Target, a thermonuclease family protein from Sphingomonadaceae (possibly one domain of it): MSSCHAIDGDTLRCGEERIRLVGIDAPELPGHCRPGRMCAPGDPYAATSGLSDMVRSTMPIQRYGVDKYGRTIAALEGTQGDLSCAQLRDGNAIYKPQWDDRLHVARTCPGAMKV
Starting binder, a nanobody: QVQLQESGGGLVQAGGSLRLSCAASGGTFSIGIMAWFRQAPGKAREFAAGIWWDSGTTDYEDSVKGRFTISRDNAKNTMYLQMNSLKPEDTAVYYCAAVGKDRSYISRDPDYYDYWGKGTQVTVSS

Predicted starting complex, target first:
């Protein structure tokens, strides 16, 4: 997977494909947390910048599915390993088991899932 | 509970087309996602295509993309798979699968789906 850039703390655009990182939820940019939704706490700008800093020019990808918005649910390998795990370790996201297909995050970084 | 019945399978020559149907009944208001899986002899069941029931958003396995089209008719509670440019490698039992509205994405993992049809045989001769 190439030509990726962070859109927010759990979402990337890679060419024409939007990637939603498996198993995590990151803080939303201002105006993007719908009323009544339990949005992840934290600094959305720090979460986005942290993800951006770990993006490589070419990243291994495992695709798990597609959500109702057409985003690919996937795992990506960045400069510090699995991007979902790295965002959890850095405090830039929280664990979301309903998004953790085949327990990818739970199996890859069990110590990072403090939710 | 939700019941799924596939139809439309059969024998077709390579390059031909078939259209599969999956009729859903019994509690259909609870369906969020439906999918087609297929199982070739001696192989694991694999994802072919999936669809969000309400939005119509789709996902395709790479080997069928561009040849297969998944669709649905909400009024008839029926999902379809239009299969064009069929190859002998497409020979398999095709299964309809479904899962409720509490799910967040079309998963390619068969264990994600709660409801299954009995399958319909598709045979593509060379």
């Amino acid at each position: 997977m190439s030509s990726c850039h962070a859109i927010d703390g759990d979402t990337l655009r890679c060419g024409e494909e939007r990637i939603r990182l498996v198993g995590i939820d990151a803080p939303e940019l201002p105006g993007h947390c719908r009323p009544g939704r339990m949005c992840a706490p934290g600094d959305p700008y720090a979460a986005t910048s942290g993800l951006s800093d770990m993006v490589r020019s070419t990243m291994p990808i495992q695709r798990y599915g597609v959500d109702k918005y057409g985003r690919t649910i996937a795992a990506l390998e960045g400069t510090q390993g699995d991007l979902s795990c790295a965002q959890l370790r850095d405090g830039n996201a929280i664990y979301k088991p309903q998004w953790d297909d085949r327990l990818h995050v739970a199996r890859t970084c069990p110590g990072a899932m403090k939710v | 509970q939700v019941q799924l019945q596939e139809s439309g399978g059969g024998l077709v020559q390579a390059g031909g087309s078939l259209r599969l149907s999956c009729a859903a009944s019994g509690g259909t208001f609870s369906i969020g996602i439906m999918a087609w899986f297929r199982q070739a002899p001696g192989k694991a069941r694999e994802f072919a295509a999936g669809i969000w029931w309400d939005s119509g958003t789709t996902d395709y396995e790479d080997s069928v993309k561009g040849r297969f089209t998944i669709s649905r008719d909400n009024a008839k509670n029926t999902m379809y798979l239009q299969m064009n440019s069929l190859k002998p490698e497409d020979t398999a039992v095709y299964y309809c699968a479904a899962v409720g509205k509490d799910r967040s994405y079309i998963s390619r993992d068969p264990d994600y789906y709660d409801y299954w049809g009995k399958g319909t045989q598709v045979t593509v001769s060379s």

Residues are numbered sequentially along each chain as shown, not by an antibody scheme. Everything here, structures and binding outcomes alike, is computed; nothing has been measured in an assay.

The site on the target is a strand running from Q62 to D67, with K68 in the loop after it, G70 and I73 on the next strand, Q98 and W99 at the end of a helix, and the charged loop D100, D101 and R102. It offers exposed backbone, an aromatic surface at W99 and Y64, and charges of both signs.

The starting binder meets it with CDR2 and CDR3. In CDR2, W52 lies on target D67 and K68 and hydrogen-bonds to the backbone of V66 and D67; T57 hydrogen-bonds to the backbone of K68; D59 sits against V66. In CDR3, S104 touches W99, and Y105 reaches D67, I73, W99 and D101, with hydrogen bonds to D101. I106 and R108 pair backbone to backbone with V66 and Y64. S107 hydrogen-bonds to D101, and D109 forms a salt bridge with R102 while lying close to the like-charged D101. This binder is the first incumbent: each design below mutates the incumbent of the moment and is compared with it.

## Design 1: T57->Q + Y105->N

In this binder, T57->Q + Y105->N is predicted to reduce binding by a large margin. The incumbent's T57 holds the backbone of target K68, and its Y105 covers D67, I73, W99 and D101. The model finds no reliable placement for the mutated complex, so the new contacts are unknown. N is smaller than Y and has no aromatic ring, which may cost cover over W99 and I73, but the two mutations are not separated here. The incumbent stays.

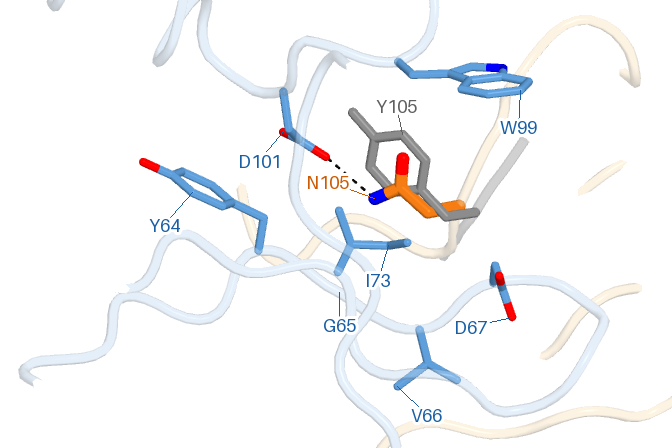
Close-up of Y105->N near target W99, D101, I73 and D67, with the old side chain in gray, the new one in orange and the target's residues in blue. Here and below, any dashes link polar atoms that lie close in one sampled model; the text counts only contacts that most of the models share.

## Design 2: D59->Y + S107->P

Predicted affinity after D59->Y + S107->P stands below that of the incumbent. D59 rests against target V66 in CDR2, and S107 hydrogen-bonds to D101 in CDR3. The modelled pose of the new complex is too uncertain to read contacts from. P has no hydroxyl with which to replace the bond from S107, a likely part of the loss, though Y59 may contribute as well. The incumbent is unchanged.

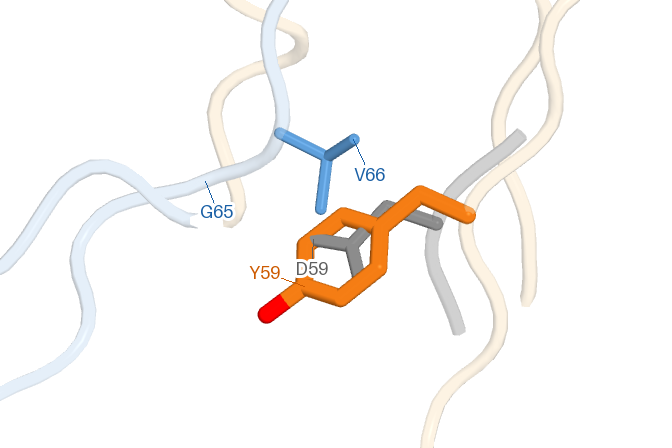
Close-up of D59->Y beside target G65 and V66.

## Design 3: S55->R + S107->T

The S55->R + S107->T variant is predicted to lose much of its affinity for the target. S55, in CDR2, makes only marginal contact with target K68, while S107 hydrogen-bonds to D101. Again no dependable pose emerges. R55 would bring a positive charge towards the positive K68, so repulsion is a plausible cause; T107 keeps a hydroxyl but is bulkier, and its share cannot be told apart. The incumbent remains in place.

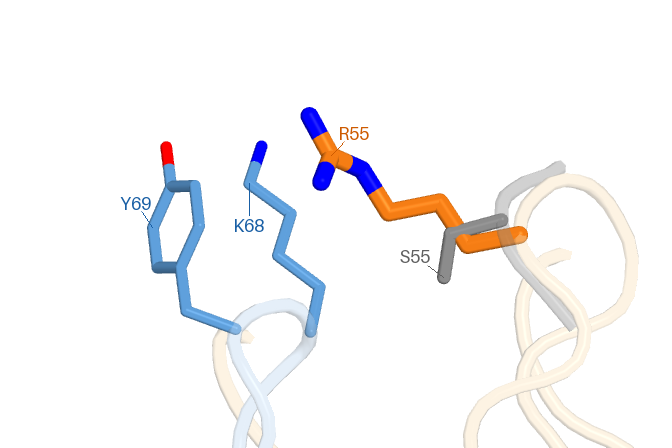
Close-up of S55->R near target K68 and Y69.

## Design 4: D59->N

Applied to this binder, D59->N is predicted to be strongly detrimental to binding the target. This is a single mutation, so the result belongs to position 59 alone. N is almost the same size as D but carries no charge, which suggests that the negative charge matters. The contacts do not show why: the incumbent's D59 is seen only against target V66, and the mutated complex has no trustworthy pose. The incumbent holds.

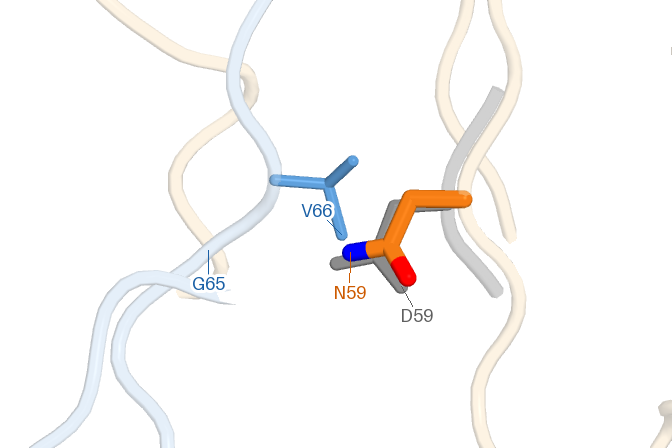
Close-up of D59->N beside target G65 and V66.

## Design 5: D59->R + S104->L

Assuming the binder acquires D59->R + S104->L, the complex with the target is expected to be far less stable. D59 touches target V66, and S104 touches W99. The model cannot place the new side chains with confidence. R reverses the charge at position 59, in line with the idea that a negative charge is wanted there; whether L104 helps or harms against W99 stays hidden behind that mutation. The incumbent is kept.

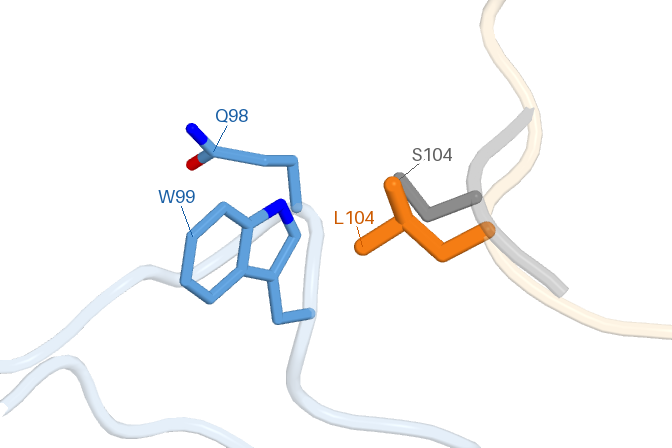
Close-up of S104->L near target Q98 and W99.

## Design 6: D59->L + D109->L

Introducing D59->L + D109->L is predicted to lower binding to the target by a wide margin. The incumbent's D59 sits on target V66, and its D109 pairs with R102 in a salt bridge, with D101 uncomfortably near. The new pose is unresolved. L is uncharged, so the salt bridge from position 109 cannot survive, but the loss of charge at 59 may weigh as much or more. The incumbent carries on.

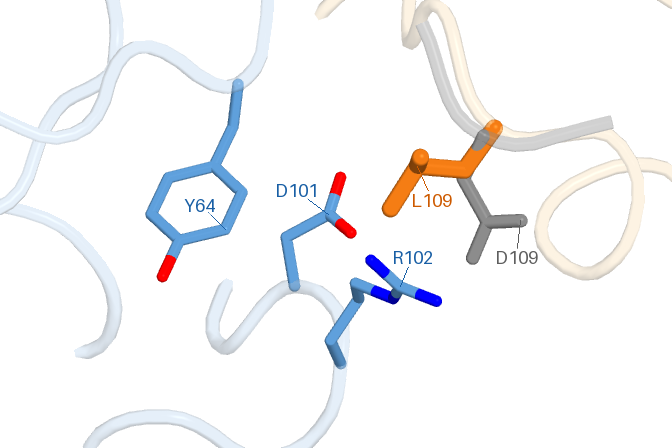
Close-up of D109->L near target Y64, D101 and R102.

## Design 7: Y105->R

In this binder, Y105->R alone is predicted to reduce binding plainly. Y105 is the broadest contact in CDR3, lying on target D67, I73, W99 and D101 and hydrogen-bonding to D101. No firm pose is available for R105. Its positive charge could in principle suit D67 and D101, yet it lacks the aromatic ring that covers W99 and I73, and that loss probably counts for more. The incumbent does not change.

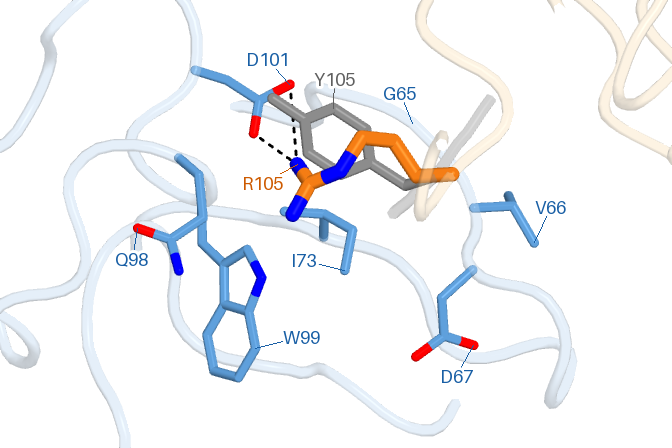
Close-up of Y105->R among target D67, I73, W99 and D101.

## Design 8: S107->R

Predicted affinity after S107->R stands far below that of the incumbent. S107 is a small residue whose hydrogen bond goes to target D101. R might be expected to welcome that negative partner, but the model gives no settled arrangement for it. The likeliest reading is that the space at 107 suits a small side chain and that bulk outweighs charge. The incumbent stays as it is.

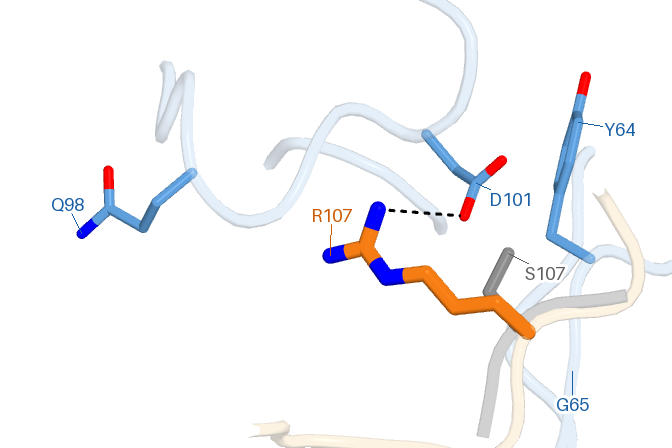
Close-up of S107->R near target Y64, Q98 and D101.

## Design 9: W52->A

The W52->A variant is predicted to gain affinity for the target. W52 lies on target D67 and K68 and hydrogen-bonds to the backbone of V66 and D67; A52 makes no lasting contact with the target at all, and S104 also lets go of W99. The contacts therefore point the other way and do not explain the gain. W52 may have been a poor fit despite its many contacts, but that is a guess. This design becomes the incumbent, with A52.

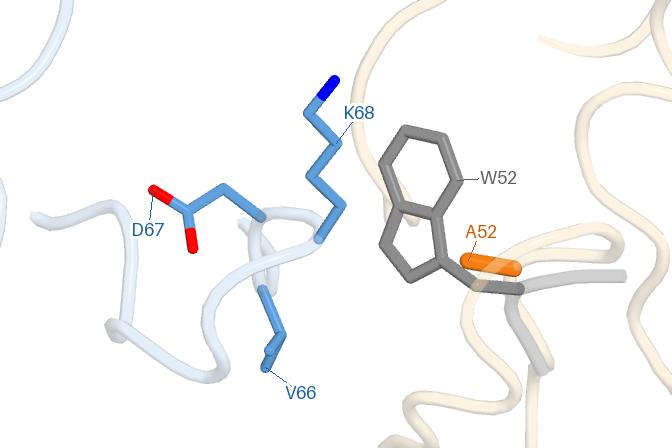
Close-up of W52->A near target V66, D67 and K68.

## Design 10: T57->I

Applied to this binder, T57->I is predicted to be neutral for binding the target. In the new incumbent, T57 hydrogen-bonds to the backbone of target K68 and also rests on its side chain. I57 cannot make that hydrogen bond and lies on G70 instead. Greater nonpolar contact may offset the lost bond. With no clear difference, the incumbent keeps T57.

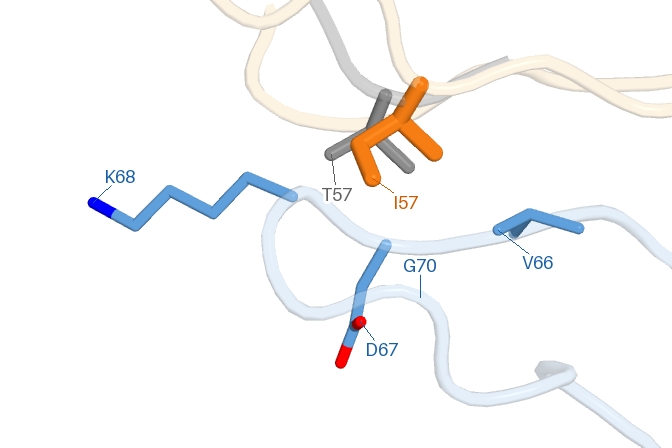
Close-up of T57->I near target K68 and G70.

## Design 11: T57->V + Y105->R

Assuming the binder acquires T57->V + Y105->R, the complex with the target is predicted to be much less stable. T57 holds K68 as before, and Y105 lies on target D67, I73 and D101 with a hydrogen bond to D101. The pose of the variant is not reliable. Y105->R is already predicted to weaken the starting binder by itself, so it probably accounts for much of this loss; V57 has not been tried alone. The incumbent stands.

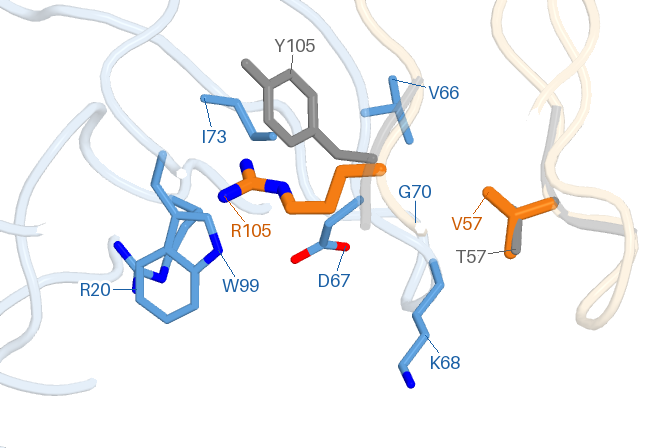
Close-up of Y105->R and T57->V laid onto the earlier design's pose, near target D67, K68, G70, I73 and W99.

## Design 12: S55->N + D59->S

Introducing S55->N + D59->S is predicted to lower binding to the target greatly. S55 only grazes target K68, whereas D59 sits against V66. The model offers no secure view of either new residue. S59 is small, polar and uncharged, so the outcome agrees with that of D59->N: removing the negative charge appears costly. N55 cannot be judged separately. The incumbent is retained.

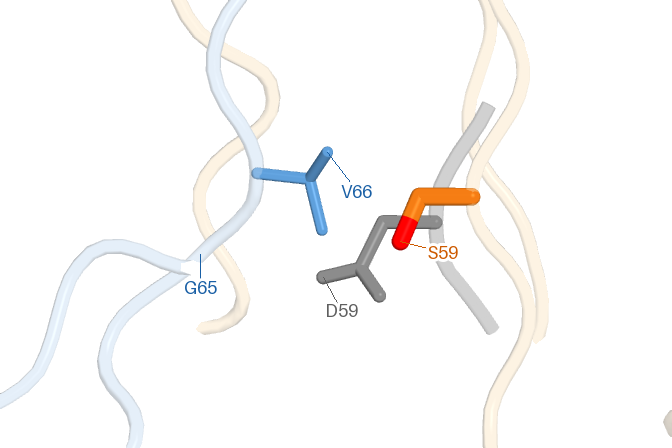
Close-up of D59->S beside target G65 and V66.

## Design 13: S104->P + D109->F

In this binder, S104->P + D109->F is predicted to boost binding. S104 has only a slight touch on target D67 and K68, while P104 lies on Q98 and W99. D109 gives up its salt bridge with R102, and F109 lies on Y64 and R102 instead. The binder's D111 now forms a salt bridge with R102, and Y105 gains a hydrogen bond to the backbone of D101, though R108 loses its contact with the Y64 side chain. Added nonpolar and aromatic contact is a reasonable explanation, shared between the two mutations. This design becomes the incumbent.

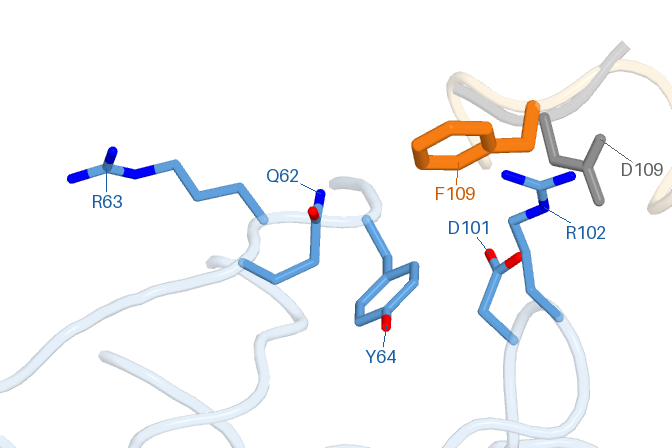
Close-up of D109->F near target Y64, D101 and R102.

## Design 14: F109->S

Predicted affinity after F109->S stands far below that of the incumbent. F109 covers target Y64 and R102; S109 reaches only R102. The D111 salt bridge with R102 and the Y105 hydrogen bond to the backbone of D101 disappear too. As a single mutation, this ties the loss to position 109, where S is probably too small to replace the aromatic contact. The incumbent keeps F109.

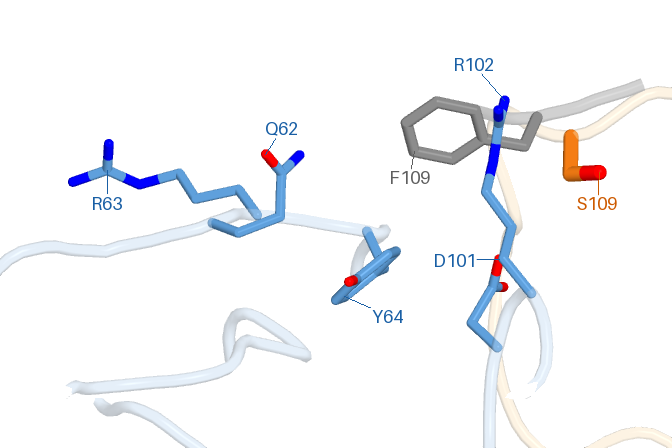
Close-up of F109->S near target Y64, D101 and R102.

## Design 15: T57->I + I106->A

The T57->I + I106->A variant is predicted to keep the affinity of the incumbent. I57 loses the hydrogen bond to the backbone of target K68 but still rests on that residue. A106 keeps the backbone pairing with V66, as expected of a bond that does not involve the side chain. R108 regains contact with Y64, while Y105 loses its bond to the backbone of D101. These small exchanges seem to balance. The incumbent is not replaced.

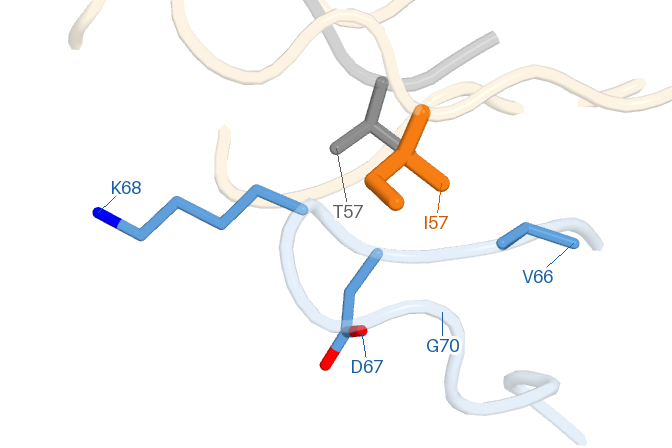
Close-up of T57->I near target V66, K68 and G70.

## Design 16: A52->F + I106->A

Applied to this binder, A52->F + I106->A is predicted to be beneficial for binding the target. A52 has no steady contact, whereas F52 lies across target V66, D67 and K68. A106 again keeps its backbone pairing with V66, and R108 regains Y64. The new aromatic contact is the likelier source of the gain, since I106->A also sits in the neutral design before this one, but the two are not isolated. This design becomes the incumbent.

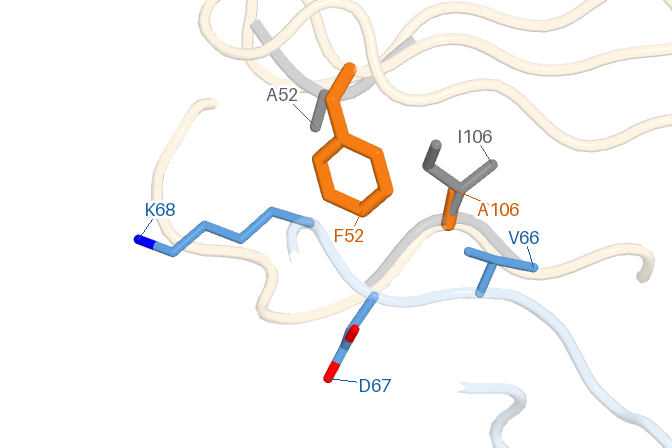
Close-up of I106->A and A52->F near target V66, D67 and K68.

## The best design

The last incumbent is the best overall, predicted to bind far better than the starting nanobody. It differs by W52->F, S104->P, I106->A and D109->F.

Best binder: QVQLQESGGGLVQAGGSLRLSCAASGGTFSIGIMAWFRQAPGKAREFAAGIFWDSGTTDYEDSVKGRFTISRDNAKNTMYLQMNSLKPEDTAVYYCAAVGKDRPYASRFPDYYDYWGKGTQVTVSS

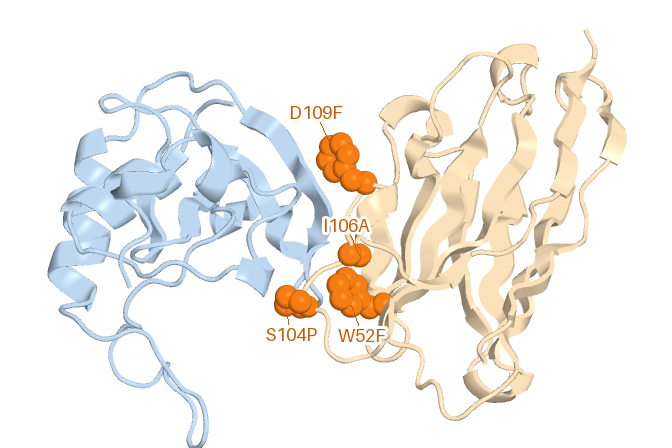
The whole final complex, with the target in pale blue, the binder in pale orange and the side chains that differ from the start as orange spheres.

## What this target wants from a binder

The predictions favor a CDR3 that lies along the target's strand and reaches both W99 and the charged loop. Position 105 wants Y: R is predicted to weaken binding on its own, and N and R both fare badly in company. Position 107 wants a small residue that can hydrogen-bond to D101; R is strongly disfavored, while P and T appear only in losing pairs. Position 109 favors a large aromatic over Y64 and R102. S is a poor substitute for F there, and L is untested alone. P at 104 comes with contact to W99, but its benefit is never separated from that of F109. At 106 the backbone does the pairing with V66, and A seems to be tolerated. R108 and D111 are never mutated; their contacts with Y64 and R102 are reasons to leave them alone.

In CDR2, position 59 wants D. Every replacement is predicted to lose, and N, tried alone, loses heavily, so the negative charge is worth keeping even though the contacts do not explain it. Position 52 is subtler: A is predicted to beat W, and F, arriving together with A106, to improve on A. An aromatic is therefore welcome, but not just any aromatic. Position 57 accepts T or I about equally. Position 55 offers little to gain, and R or N there appears only in losing pairs.

What to avoid, then, is removing the charge at 59, putting bulk at 107, or giving up the aromatic side chains at 105 and 109.